Designing a minibinder against a Chitinophagaceae peptidylprolyl isomerase

The target was a peptidylprolyl isomerase from Chitinophagaceae, possibly just one domain of it.

Target sequence: MLVANNTIVSLRYVMKNDAGEIMEDNTNTAPYNYLHGSGNLMPALEDAMTGLSKGEAKTFSIADKLLNGIFHFDVIIDDVRPASAKEIASGFPAKKITTDDCGTDCCC

Starting binder sequence: SRARRLAMELLNMVRNMPPDEPIGLYEITRRFAEIAQLALREGSKKEKKEVYRILLEIYNVLSEKVAEKLGGSSKAPQGIIFAFMRWLLKRLAQ

Predicted complex (target, then binder):
């Protein structure tokens, strides 16, 4: 499945400013999840990631005129899945519901 | 100062956002960035501290509102937009 509008994208990234300072690096922590096409990220960032699939890595730079900044990204797409209707309505990924079961007949 | 006034206006807007409407996180971040950059460019040390306190409150209120949507903790929000806001706050704190 490809990164596209109405998908939940899980990614790891290094984000740097134009001076080379690391603004965030989550490569060794839990992946960041977002709803593609929700309008909650820089548009140029979403455009640069559109069409990537699970396991792909990309290095790119974006310019954002409204934030008045140039940002450098190294991204790795950990997963792409369809968004649910609730996620689309909220604009955010849903909290992961723990449906952990003990398996059949585990218990007690 | 102008940066302080704009920061207070944004804080009031964020505090009064209807809970059932989309947050518009990128749009709020645009205004946040304009205010921080104005203070960095033209603010005295005292003005930068005042703007920092107001922007930090905006950050905290936004963090709570997003956490309500996600059902998670608000204390260390994850995300590229919050990373950008934290970076601007760090610049203002000197």
């Amino acid at each position: 499945m490809l990164v596209a509008n109405n998908t939940i994208v899980s990614l790891r990234y290094v984000m740097k400013n134009d001076a080379g300072e690391i603004m965030e690096d989550n490569t060794n922590t839990a992946p960041y999840n977002y709803l593609h096409g929700s309008g909650n990220l820089m548009p140029a960032l979403e455009d640069a990631m559109t069409g990537l699939s699970k396991g792909e890595a990309k290095t790119f730079s974006i310019a954002d005129k409204l934030l008045n900044g140039i940002f450098h990204f190294d991204v790795i797409i950990d997963d792409v899945r369809p968004a649910s209707a609730k996620e689309i309505a909220s604009g955010f990924p849903a909290k992961k519901i723990t449906t952990d079961d003990c398996g059949t007949d585990c218990c007690c | 100062s102008r940066a302080r006034r704009l920061a207070m206006e944004l804080l009031n807007m964020v505090r009064n956002m209807p809970p059932d409407e989309p947050i518009g996180l990128y749009e709020i971040t645009r205004r946040f960035a304009e205010i921080a950059q104005l203070a960095l460019r033209e603010g005295s040390k005292k003005e930068k501290k005042e703007v920092y306190r107001i922007l930090l409150e905006i950050y905290n209120v936004l963090s709570e509102k997003v956490a309500e949507k996600l059902g998670g903790s608000s204390k260390a929000p994850q995300g590229i937009i919050f990373a950008f806001m934290r970076w601007l706050l760090k610049r203002l704190a000197q």

Every structure here was computed, and each reported effect rests on a prediction about the interface, with nothing measured.

1. The binder mutation I80P was expected to help greatly. In helix 4, I80 had sat among the target's Y13, M15, M42, L45 and F73, a largely hydrophobic pocket. Proline kept all five contacts and added target Y32 and L41. Nearby, binder Q78 gained a hydrogen bond to the backbone of target A30 and a contact with Y32, while binder I81 reached target M42. The compact, rigid ring probably fitted the pocket and steadied the adjoining loop. This variant became the best design so far.

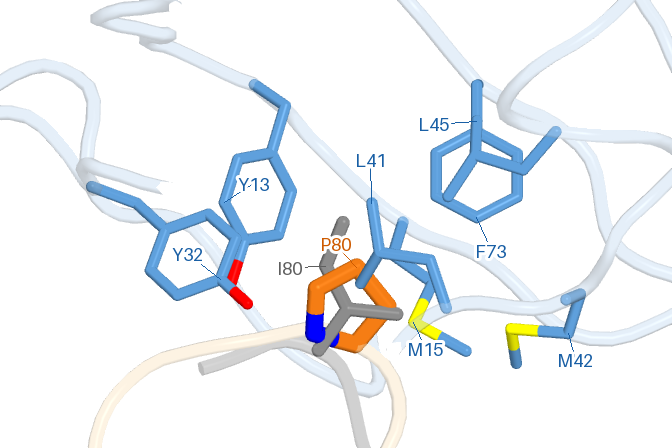
I80P, with the old side chain in gray, the new one in orange, and target Y13, M15, Y32, L41, M42, L45 and F73 in blue. Dashes in these pictures mark polar contacts in a single prediction; a bond that most other predictions lack is treated as absent in the text.

2. G79N, in the loop just before that proline, was expected to hurt. Asparagine kept glycine's backbone hydrogen bond to target Y13 and added a contact with target Y32. However, binder Q78 lost its hold on Y32 and the A30 backbone, bonding to target T29 instead. The added side chain may have crowded out its neighbour, so glycine stayed.

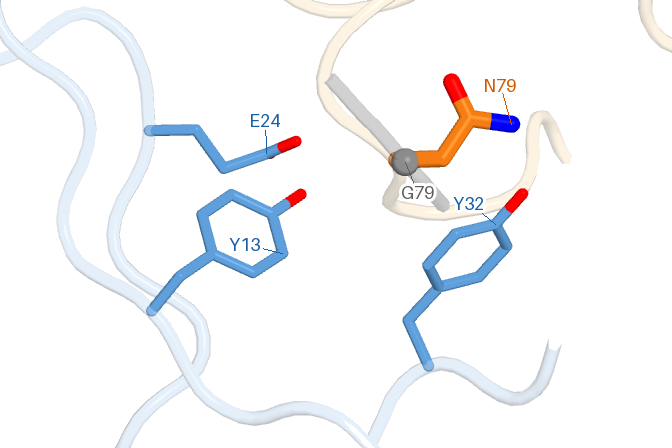
G79N, shown with target Y13, E24 and Y32.

3. The prediction for E34R, in helix 2, was that it would help. Neither residue made a steady contact with the target, so the contacts did not explain the gain. The target has more acidic than basic residues, and reversing a negative charge might have suited it at long range. R34 joined P80 in the best design so far, from which the following variants were made.

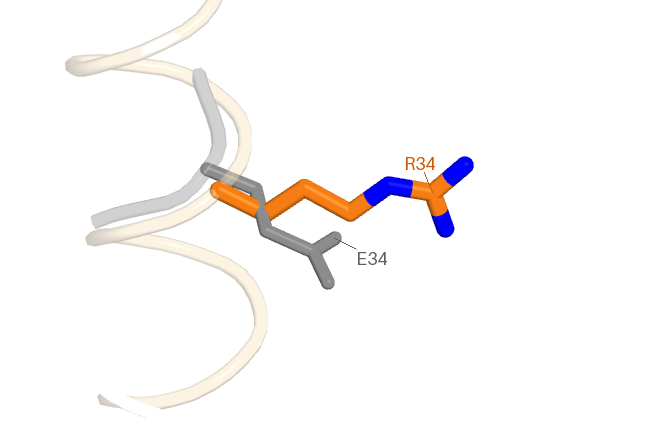
E34R, with no target residue close enough to be drawn.

4. Replacing F84 in helix 4 with leucine, F84L, was expected to hurt. Both side chains touched target M23, L67 and F71, although binder T29 lost contact with L67 in the variant. Leucine is smaller and lacks a flat aromatic face, so it may have covered the same hydrophobic patch less fully. F84 was kept.

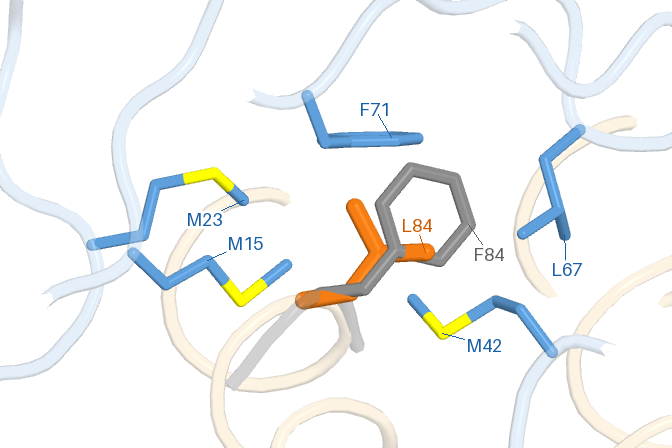
F84L beside target M15, M23, M42, L67 and F71.

5. I81S, also in helix 4, was expected to make little difference. Isoleucine had rested against target L41 and M42, whereas serine formed a hydrogen bond to the backbone of target N40. Binder P80 lost its contact with target M42, as did binder T29 with target L67. The new polar bond may have offset the lost hydrophobic contacts, and the mutation was not carried forward.

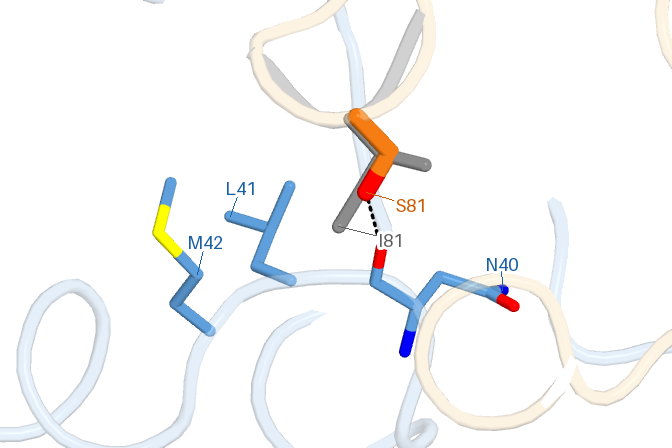
I81S and target residues N40, L41 and M42.

6. With P80Y, the expectation was that the mutation would hurt badly. Proline had nestled among the target's aromatic and aliphatic side chains, but with tyrosine the binder could not be placed reliably on the target. There were thus no trustworthy new contacts to compare. The likely reading was that the pocket had no room for a large ring, and proline remained.

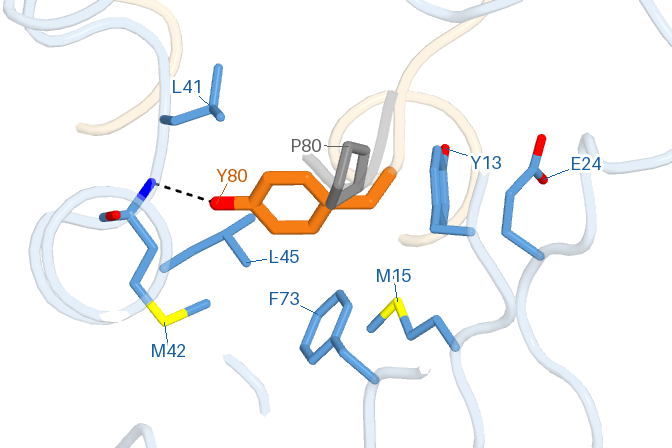
P80Y, drawn with target Y13, M15, E24, L41, M42, L45 and F73.

7. I81L was expected neither to help nor to hurt. Leucine preserved isoleucine's contacts with target L41 and M42 and also touched N40, while binder Y26 lost contact with L41. Since serine had done about as well, position 81 appeared tolerant of both shape and polarity, unlike position 80 next door. Isoleucine was left in place.

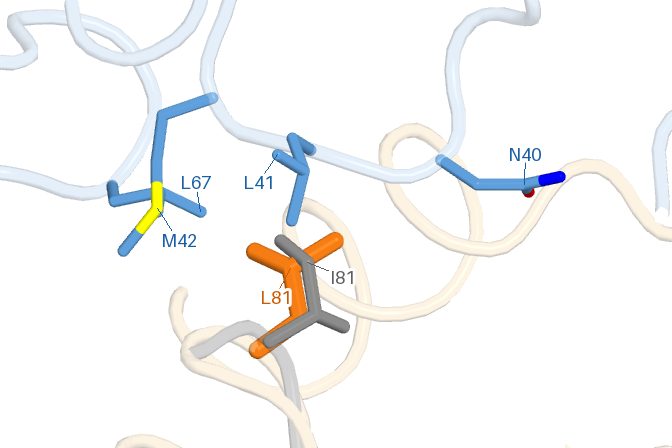
I81L near target N40, L41, M42 and L67.

8. Y26D, in helix 2, was expected to hurt severely. Tyrosine had lain against target L41, M42, P43, D64 and L67 and formed a hydrogen bond to D64. Aspartate retained only the P43 contact and a backbone hydrogen bond to target G39. Binder T29 and A33 lost target L67, and binder Q78 lost its bond to target A30; new contacts from binder P77, F84 and W87 did not compensate. A short, negative side chain probably suited neither the hydrophobic surface nor the nearby D64, so Y26 stayed.

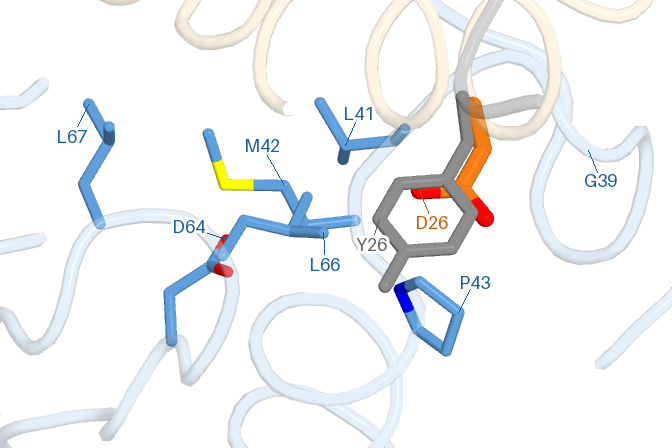
Y26D with target G39, L41, M42, P43, D64, L66 and L67.

9. The mutation F84I was expected to hurt. Isoleucine kept target F71 but exchanged phenylalanine's contacts with M23 and L67 for M15 and M42. Binder A83 picked up target M23, and binder W87 reached target F71. With both leucine and isoleucine falling short, hydrophobicity alone seemed insufficient here, and the size or flatness of the ring probably mattered. Phenylalanine was retained.

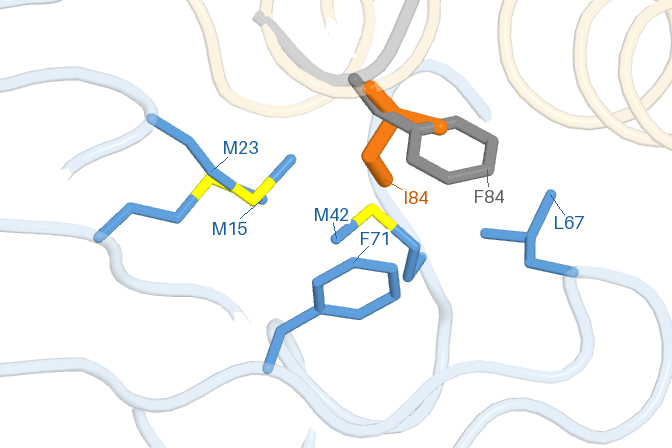
F84I among target M15, M23, M42, L67 and F71.

10. For Y26H, the prediction was that it would hurt a great deal. Histidine still formed a hydrogen bond to target D64 and touched P43, L67 and now L66, but it lost L41, M42 and the backbone bond to G39. Along helix 2, binder A33 and Q37 both let go of target L67. A bond to D64 was evidently not enough, perhaps because the smaller, more polar ring could not span the hydrophobic surface. The variant was set aside.

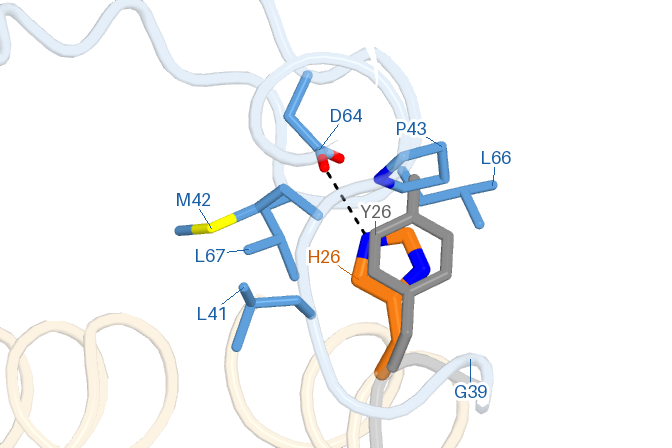
Y26H, shown against target G39, L41, M42, P43, D64, L66 and L67.

11. P80I, which restored the starting residue, was expected to hurt substantially. Isoleucine touched all of proline's partners except target Y32. Binder Q78 lost both Y32 and its hydrogen bond to the target A30 backbone, and binder T29 lost target L67. This mirrored the first variant, now with R34 present, and supported the idea that proline organized the adjoining loop as well as filling the pocket. P80 stayed.

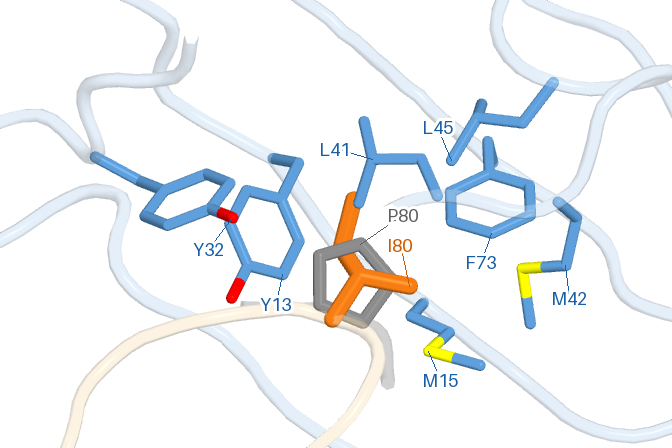
P80I with target Y13, M15, Y32, L41, M42, L45 and F73.

12. Lysine at the same position, P80K, was expected to hurt heavily. The binder adopted a different pose, in which K80 lay outside proline's pocket and only grazed target N17, A19, E21 and M23. Burying a charge among hydrophobic residues is costly, and lysine's length may also have been a poor fit. The mutation was dropped.

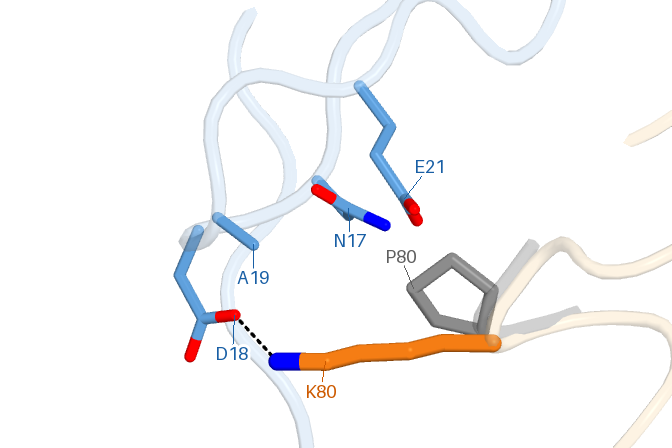
P80K, with the old binder laid onto the new pose and target N17, D18, A19 and E21 drawn.

13. No real change was expected from T29S in helix 2. Threonine had leaned on target L67, which serine, one methyl group smaller, only brushed. That contact seemed to contribute little by itself, so its loss in earlier variants was probably not the main cause of their setbacks. Threonine was kept.

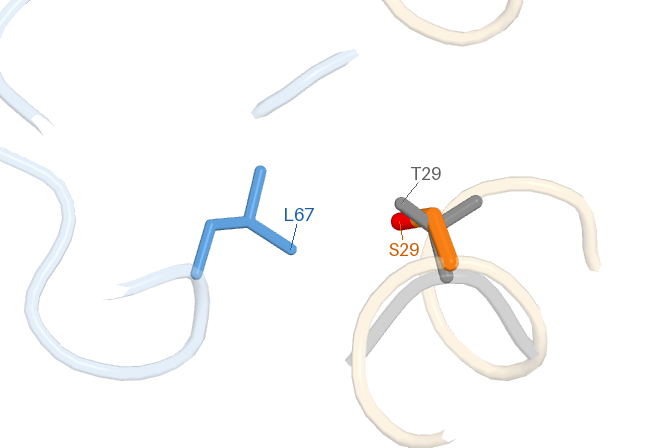
T29S next to target L67.

14. R30M, one residue further along, was expected to have essentially no effect. Arginine had touched target L66, and methionine touched both L66 and L67. Either side chain can lay a long nonpolar stretch against a leucine, which may be all this position supplied. Removing the charge and adding a contact brought no predicted benefit, so R30 remained.

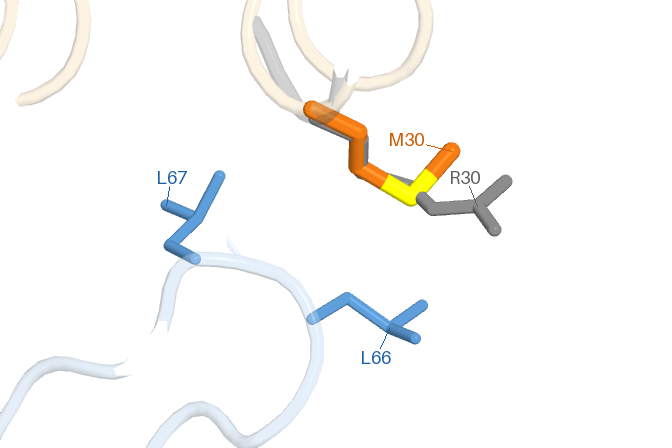
R30M alongside target L66 and L67.

15. In helix 3, K69W was expected to hurt. Lysine had rested against target F92; tryptophan kept that contact and added target S90, which binder P22 also reached. Binder L70, however, lost F92. The bulky ring may have disturbed the way the helix cradled this phenylalanine, a reminder that a new contact can cost an existing one. Lysine stayed.

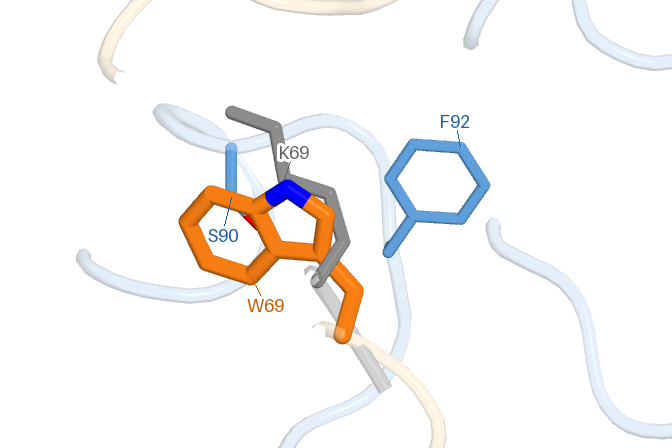
K69W with target S90 and F92.

16. L56K, also in helix 3, was expected to leave binding about the same. Neither leucine nor lysine made steady contact with the target, which fitted the neutral result. Unlike E34R, this shift toward positive charge brought no gain, so charge did not appear to help at just any position. It was not adopted.

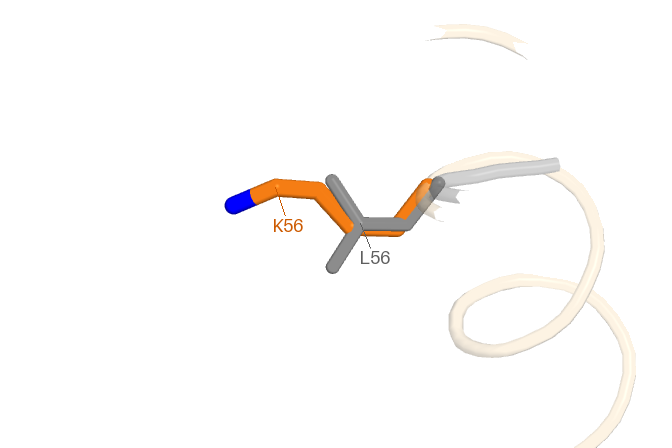
L56K, with no target residue near enough to be shown.

17. Y26M was expected to hurt sharply. Methionine held on to target L41, M42 and L67 but lost P43 and the hydrogen bonds to D64 and G39. Binder L25 lost its backbone bond to target N40, binder A33 lost target L67, and binder V66 lost target F92. Taken with aspartate and histidine, this suggested that the site needed both of tyrosine's features, a broad ring and a hydrogen-bonding tip. Y26 was retained.

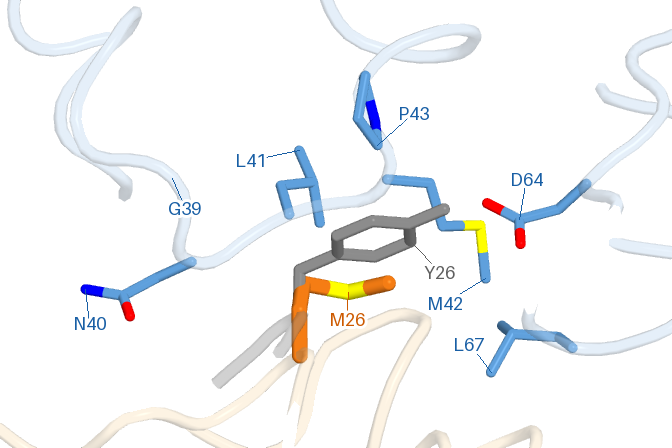
Y26M amid target G39, N40, L41, M42, P43, D64 and L67.

18. The helix 2 mutation A33E was expected to hurt. Glutamate touched target L67, as alanine had, but binder Q37, a helical turn away, lost its hydrogen bond to the L67 backbone. The longer side chain may have held the helix away from this target loop. Alanine was kept.

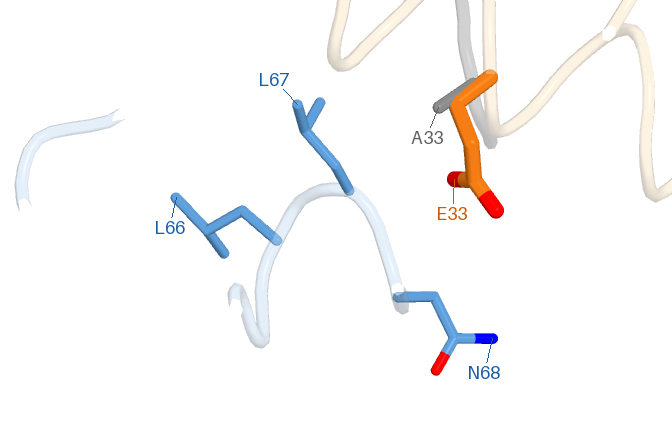
A33E facing target L66, L67 and N68.

19. Methionine there, A33M, was expected to hurt greatly. It too preserved the contact with target L67 while binder Q37 lost its hydrogen bond. Because a charged and a hydrophobic replacement both did harm, limited space was a likelier cause than charge, though the contacts did not show why methionine fared worse. This mutation was also left out.

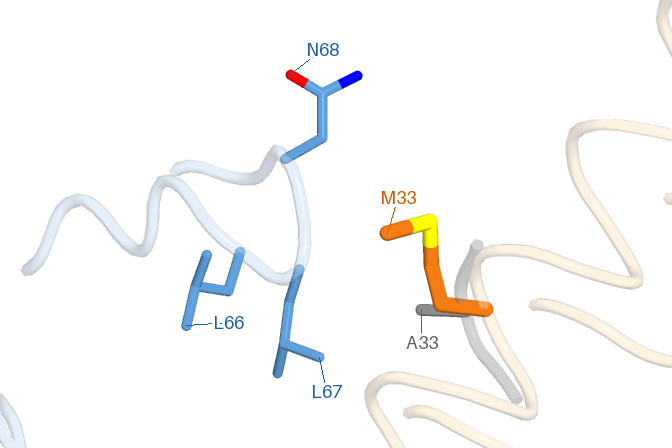
A33M, drawn with target L66, L67 and N68.

The best design overall carried two mutations, I80P and E34R. It was predicted to be far better than the starting binder, and its interface was modelled with confidence.

Final binder sequence: SRARRLAMELLNMVRNMPPDEPIGLYEITRRFARIAQLALREGSKKEKKEVYRILLEIYNVLSEKVAEKLGGSSKAPQGPIFAFMRWLLKRLAQ

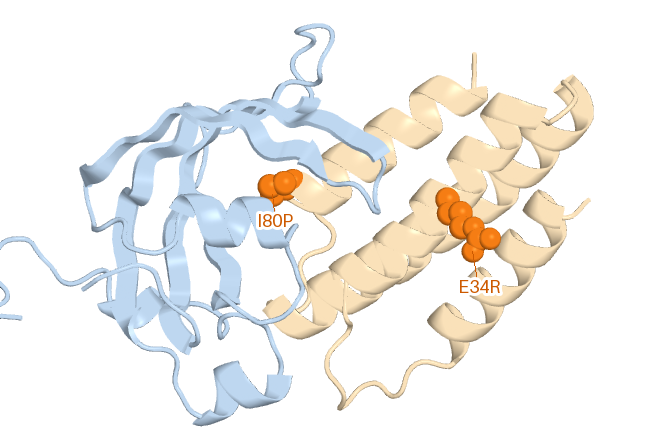
The whole final complex, with the target in pale blue, the binder in pale orange and the side chains that differ from the start as orange spheres.

Against this target, the predictions favored an interface carried chiefly by binder positions 80 and 26, supported by 84. Position 80 called for a compact proline in the pocket lined by target Y13, M15, Y32, L41, M42, L45 and F73, with glycine before it and binder Q78 free to reach target A30 and Y32. Position 26 called for tyrosine, covering target L41, M42, P43 and L67 while bonding to D64. At 84, phenylalanine suited target M23, L67 and F71 better than smaller aliphatic residues did.

Around these, the predictions favored a small alanine at binder position 33, leaving Q37 able to bond to the target L67 backbone, and lysine over tryptophan at 69, beside target F92. Arginine was preferred to glutamate at 34, for reasons the contacts did not reveal. Binder positions 29, 30, 56 and 81 tolerated the substitutions tried, and the salt bridge from binder R86 to target E24 persisted but was never tested. The changes to avoid, on these predictions, were bulk or charge at 80, replacing the aromatic residues at 26 and 84, and larger side chains at 33, 69 and 79.